Researcher: The binder covers a patch of helices, strands and loops on 3-hydroxyacyl-ACP dehydratase from Flavobacteriales.

The target sequence is MKNSRSFYQSRGITKTESGIEAELLFDAGHDLYRGHFPNNPITPGVCLIQSLNDLIEGEYQGKQIAEIRKCKFTAIHNPNEVPVVTAKLKVVELEYGIRVSGDVSDSNQTFLKYQATFK

The starting design, a nanobody, is QVQLVESGGGLVQAGGSLRLSCAASGRLFGLATMGWFRQAPGKERESVAAIISVVRSTHYADSVKGRFTISRDNSKNTVYLQMNSLKPEDTAVYYCAAGLGLNWDDEGEYQYWGQGTQVTVSS

Co-folded model of the target and the binder:
């Protein structure tokens, strides 16, 4: 698996008529966690958001993130405790792009609620 | 392991322009929130402008809106601050900063800082 981010990998990407579902595997050993935070690894919000932007842009060729309409972090993501999360994204086509909504979660809790527009 | 190096400061007359550059190193440049801060003698450091990459937004302090423009060139790992219509009150040391937060004007959300570059605006 390859991406320029190196802090996560995606797998099991399923694209349906209504959207995308994928697992996101976060690397707790990644250097970013040493600074965020010492002895208390917390996935930065920008990293969670970017993993979803990457997923959409990878599956909808020619679309690029245009606007984040909602970004609500509802639980702290510790990659040691929860190394794998599920992204569940509904995608609606618009005249000028796509609208995406959904969450990042595991079986116990939601970490991020997300709404964005891509064009 | 991010290094930030500012350049482009100097002396300019009121009404003039300067462009500050911030060359960044490190693999997280395109992900980081990049900000400009400034500190005038005897004053607290204050936010000036920022780019939040993951949401493609730019932000400005009210005192510089319409006069300053922040931009980035990912191919050169560089962030710019174009400063137009400069006033004597813009005189300060300007710092480039980078972080992984989303609160653009909170200096505590920036983990990496440059050395600063002096901007002096004469009347």

What holds them together?

Modeller: Mostly nonpolar contacts. With each chain numbered sequentially, the binder's Leu31 meets target Phe7 and Gln50, while its Val54, Leu100 and Leu102 gather around target Val46. All structures and binding effects here are computed predictions, not measurements.

Researcher: Does the R27L+V55I mutant bind more or less avidly than the parent sequence?

Modeller: About equally, by prediction, so the parent stays. Binder position 27, in CDR1, has no steady contact as arginine or leucine. In CDR2, Ile55 rests against target Ile68 as valine does, its extra carbon finding no new partner.

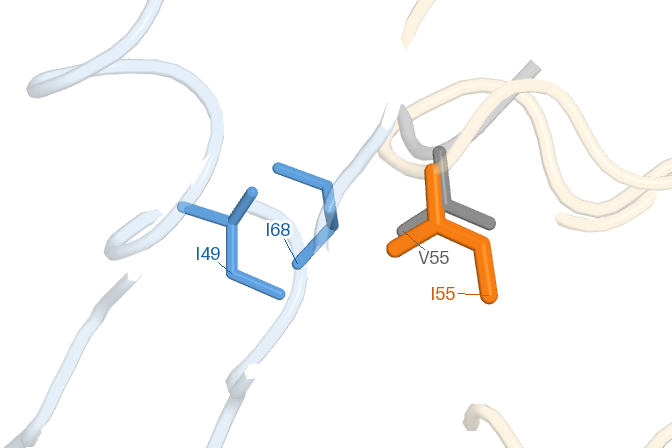
V55I beside target Ile49 and Ile68, with the old side chain gray, the new one orange and target residues blue. Only one of the repeated predictions is pictured each time, with dashes for its possible hydrogen bonds; only those that persist from model to model count as bonds in the text.

Researcher: Does R27K+V54Y give the target a stronger partner?

Modeller: No, a far weaker one is predicted, with no reliable placement. The binder's Val54, in CDR2, sits against target Val46, Ile49 and Gln50, and its backbone hydrogen-bonds to Asn53. Tyrosine may be too bulky there, while the conservative R27K seems less suspect.

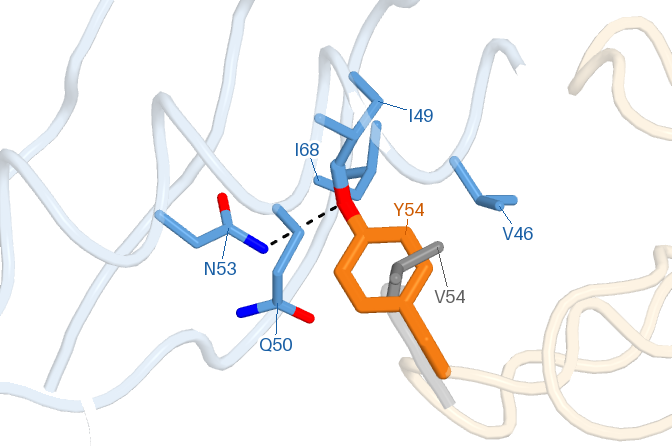
V54Y with target Val46, Ile49, Gln50, Asn53 and Ile68.

Researcher: Would you expect L31F+L102F to loosen the hold?

Modeller: Yes, greatly, and the modelled binding position becomes uncertain. Both leucines touch the target, Leu31 from CDR1 and Leu102 from CDR3. Rigid rings may fit poorly, though either edit could be responsible.

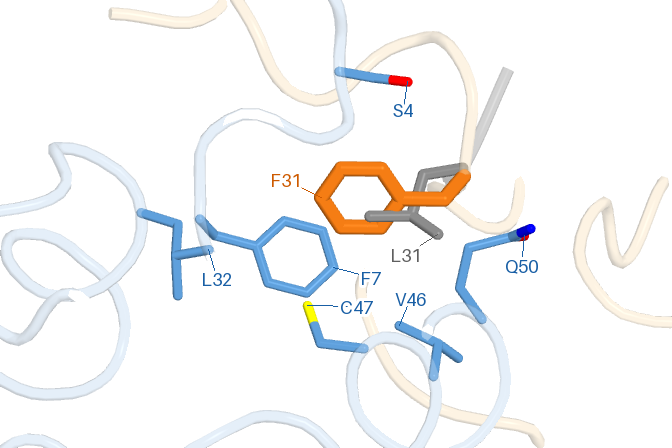
L31F with target Ser4, Phe7, Leu32, Val46, Cys47 and Gln50.

Researcher: Rate V54I+L102M as positive, negative or null for affinity.

Modeller: Negative, most likely, with no dependable predicted complex. Both original side chains touch target Val46 and both replacements remain hydrophobic, so shape probably matters as well as greasiness.

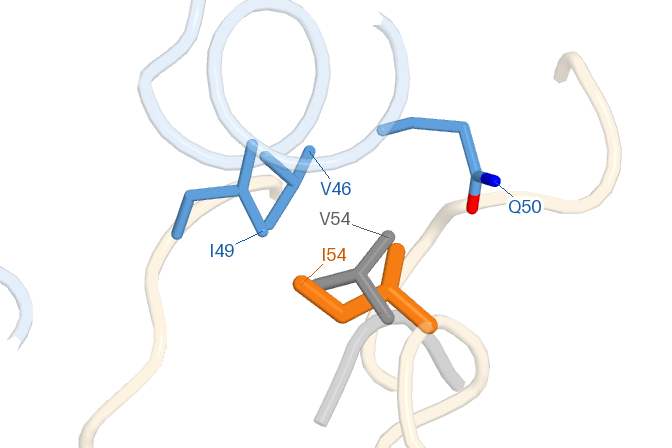
V54I with target Val46, Ile49 and Gln50.

Researcher: Would L31I+V54L bind better or worse than the parent sequence?

Modeller: Far worse, by prediction, and without a settled placement. Both original residues lie against target Gln50. Moving the branch point at binder position 31 and lengthening the side chain at 54 may upset that fit.

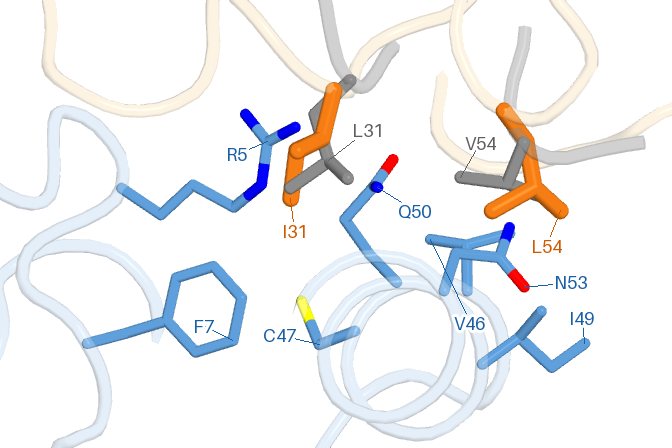
V54L and L31I with target Arg5, Phe7, Val46, Cys47, Ile49, Gln50 and Asn53.

Researcher: Does L28P+R56Q tighten or loosen the modelled complex?

Modeller: It loosens it sharply, leaving the arrangement uncertain. The binder's Leu28 normally touches target Leu32, and its Arg56 touches Ile65. Proline could distort CDR1, and glutamine takes length and charge from CDR2, but the effects cannot be separated.

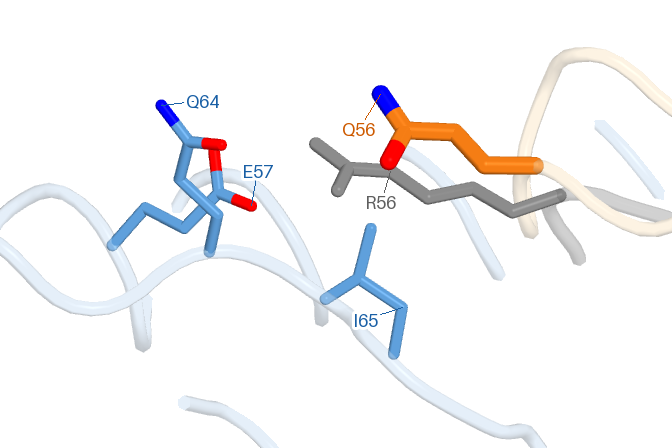
R56Q with target Glu57, Gln64 and Ile65.

Researcher: Is the R56Y+L100F mutant a more or less avid binder?

Modeller: Less avid, in the prediction. Tyr56 keeps arginine's contact with target Ile65. In CDR3, Phe100 retains leucine's contacts with target Pro44 and Val46 and adds His36. These contacts don't explain the decline.

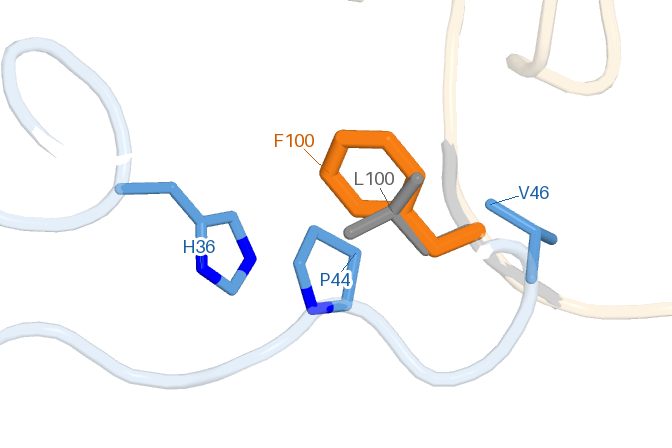
L100F with target His36, Pro44 and Val46, the old binder laid onto the new pose.

Researcher: Does R27Y+L100F make a stronger partner?

Modeller: Yes, a stronger one is predicted, and it becomes the parent sequence. Tyr27 meets target His30, Asp31 and Leu32, where arginine had no steady contact. Phe100 again adds target His36, plausibly through its broader ring, and the binder's Leu31 gains Cys47. Since both mutants carry L100F, the contrast with the previous one suggests that R27Y helps, R56Y hurts, or both.

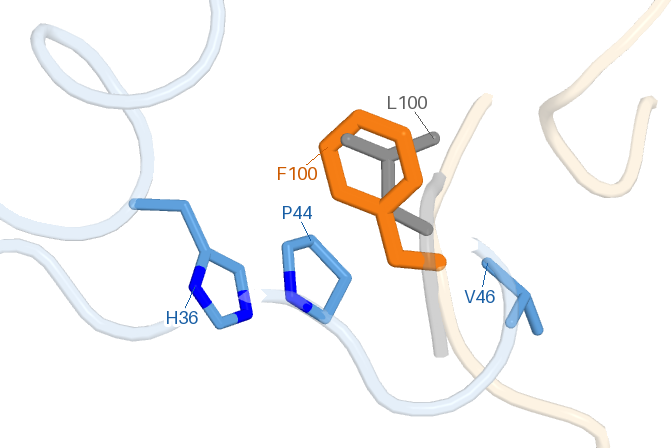
L100F with target His36, Pro44 and Val46.

Researcher: Would you expect G101K+L102I to loosen the hold?

Modeller: No, the predicted hold tightens, and both CDR3 edits carry forward. Lys101 lies against target Phe73, perhaps using its long hydrocarbon stem, where glycine had no steady contact. Ile102 trades leucine's contact with target Val46 for Ile68 and Cys71, nonpolar strand residues.

The binder also shifts. Its Phe100 gains a backbone hydrogen bond to target Val46, its Leu31 reaches Ser4, and its Arg56 leaves Ile65. Neither edit can take sole credit.

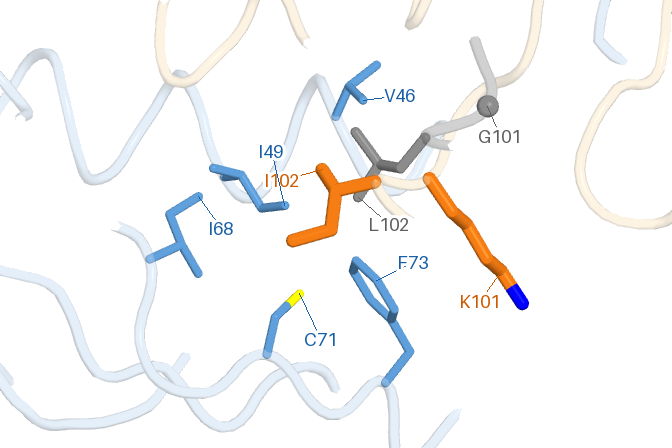
L102I and G101K with target Val46, Ile49, Ile68, Cys71 and Phe73.

Researcher: How would you rate V54E+F100I for affinity?

Modeller: Strongly negative, most likely, with no trustworthy predicted placement. Glutamate would bring a charge against target Val46 and Ile49. Isoleucine removes the ring beside target His36 and Pro44, and might disturb this position's backbone bonds to Gly45 and Val46.

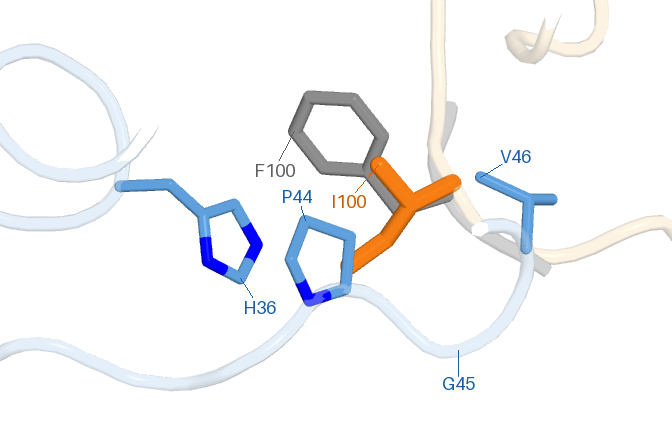
F100I with target His36, Pro44, Gly45 and Val46, the mutant laid onto the earlier design's pose.

Researcher: Would Y27R+F29L bind better or worse?

Modeller: Better, by prediction, making it the new parent sequence. Restoring Arg27 gives up tyrosine's contacts, including a hydrogen bond to target Asp31. But Leu29, also in CDR1, settles against target Pro44 and Cys47, where phenylalanine had no steady contact, so the smaller side chain may fit more readily. Elsewhere, the binder's Ile102 gains target Ile49 and its Gln111 gains Phe37, while its Leu31 loses Ser4.

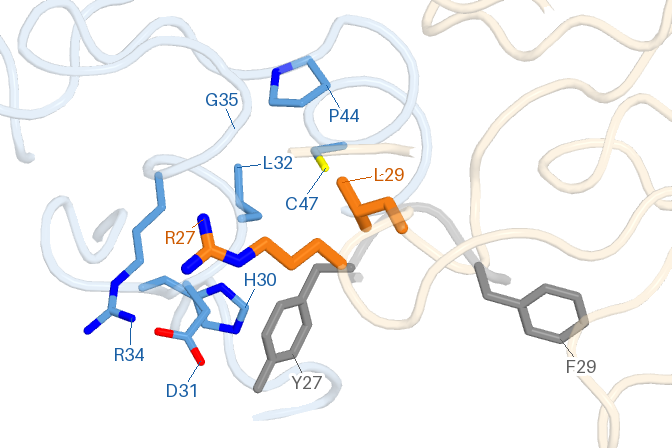
Y27R and F29L with target His30, Asp31, Leu32, Arg34, Gly35, Pro44 and Cys47.

Researcher: Does V54A+F100S tighten or loosen the modelled complex?

Modeller: It loosens it greatly, and no clear arrangement emerges. Both edits shrink binder side chains that cover target Val46, probably leaving nonpolar surface unfilled.

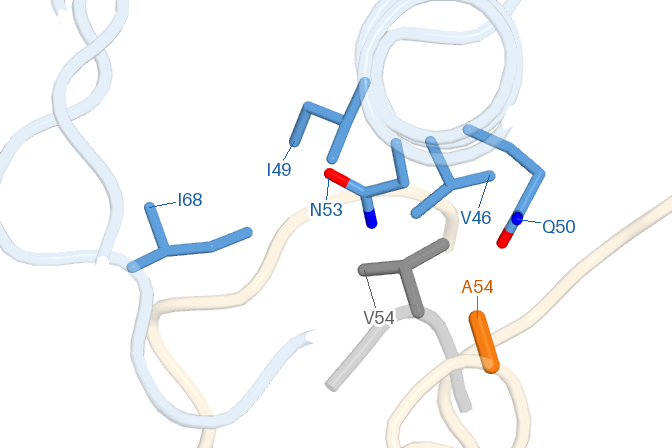
V54A with target Val46, Ile49, Gln50, Asn53 and Ile68, the mutant laid onto the earlier design's pose.

Researcher: Does R27S+I102S bind more or less avidly?

Modeller: Far less avidly, by prediction, and its position is uncertain. The binder's Arg27 has no steady contact to lose, so the likelier cause is I102S. Small, polar serine is a poor substitute against target Ile49, Ile68 and Cys71.

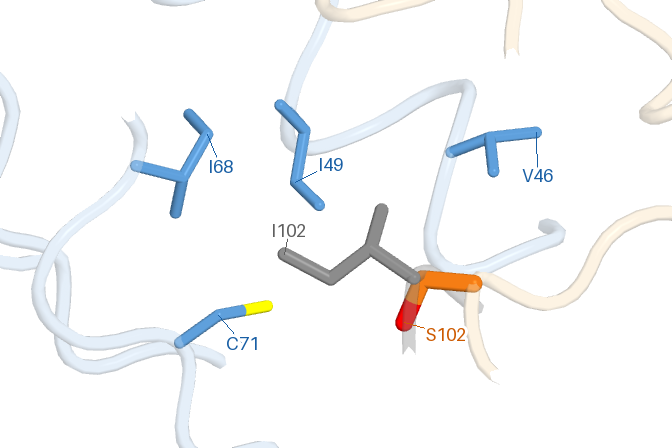
I102S with target Val46, Ile49, Ile68 and Cys71.

Researcher: Does V54F+I102L give the target a stronger partner?

Modeller: No, a much weaker one is expected, with no reliable placement. Leucine at 102 is compatible with the starting interface, which casts suspicion on a ring crowding target Val46, Ile49 and Gln50. Still, the shifted binder may now need isoleucine.

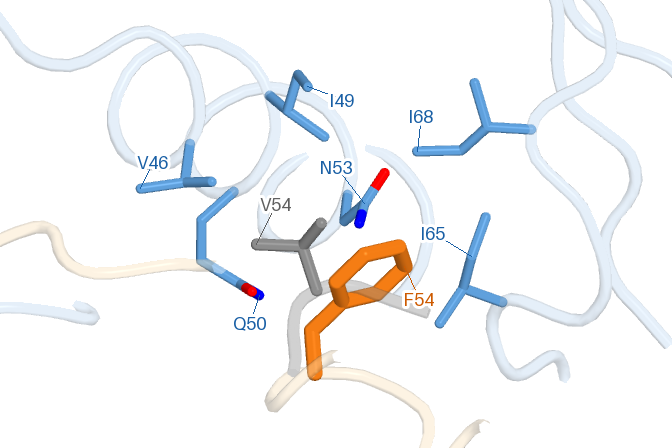
V54F with target Val46, Ile49, Gln50, Asn53, Ile65 and Ile68, the mutant laid onto the earlier design's pose.

Researcher: Would you expect L29W+V54G to loosen the hold?

Modeller: Yes, severely, and the predicted complex is poorly defined. Tryptophan may be too large for leucine's place against target Pro44 and Cys47, while glycine removes valine's side-chain contacts altogether.

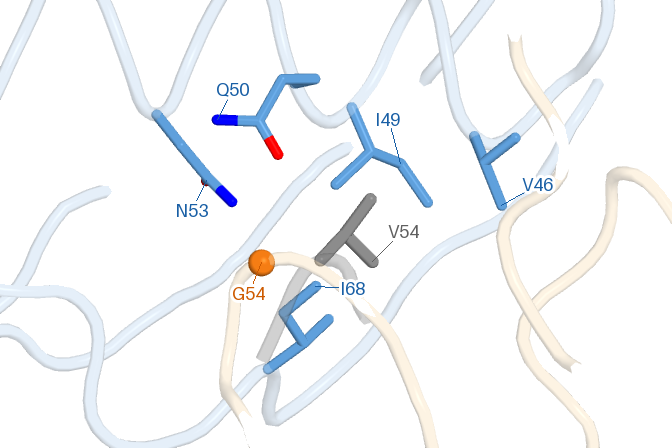
V54G with target Val46, Ile49, Gln50, Asn53 and Ile68, the mutant laid onto the earlier design's pose.

Researcher: Is R27Q+R56H positive, negative or null for affinity?

Modeller: Most likely null in the prediction, so the parent stays. Gln27 picks up target Leu32. His56 gives up the salt bridge that arginine now makes with target Glu57 and only grazes Ile65. The binder's Val55 gains target Ile65, but its Leu29 loses Pro44 and Cys47, and its Val54 loses Gln50. Gains and losses may offset each other.

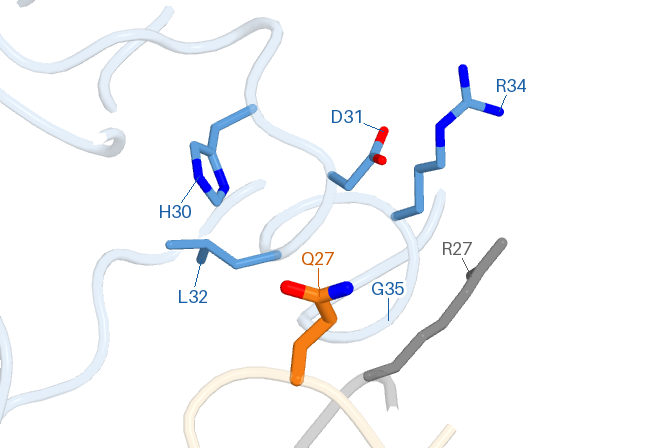
R27Q with target His30, Asp31, Leu32, Arg34 and Gly35.

Researcher: Which design is best overall?

Modeller: The one carrying F29L+L100F+G101K+L102I. It is predicted to bind far better than the start, with a confidently modelled interface.

Its sequence is QVQLVESGGGLVQAGGSLRLSCAASGRLLGLATMGWFRQAPGKERESVAAIISVVRSTHYADSVKGRFTISRDNSKNTVYLQMNSLKPEDTAVYYCAAGFKINWDDEGEYQYWGQGTQVTVSS

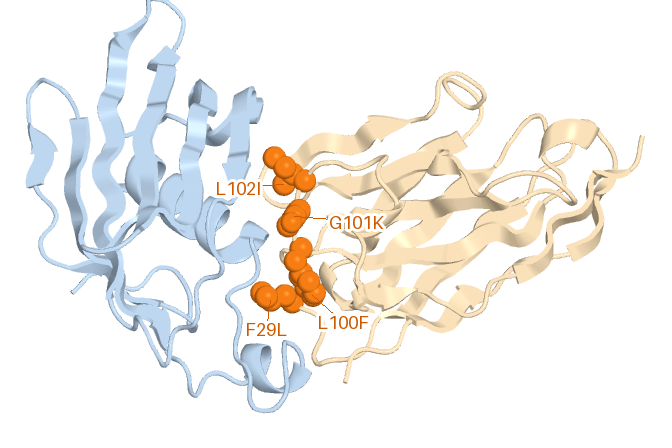
The whole final complex, with the target pale blue, the binder pale orange and side chains that differ from the start as orange spheres.

Researcher: What does this target want from a binder?

Modeller: The predictions favor closely fitted hydrophobic side chains around target Val46. That means valine at binder position 54, against Val46, Ile49 and Gln50, and leucines at 29 and 31, flanking Cys47. In CDR3 they favor phenylalanine at 100, against His36 and Pro44, lysine at 101, along Phe73, and isoleucine at 102, against Ile49, Ile68 and Cys71. Backbone hydrogen bonds from binder positions 54 and 100 accompany that fit.

Binder positions 27 and 55 allow some variation, and the Arg56 salt bridge appears dispensable. The predictions argue against replacing Val54, putting large rings at 29, 31 or 102, or using serine at 100 or 102. Every edit comes paired with another, so these preferences remain inferences.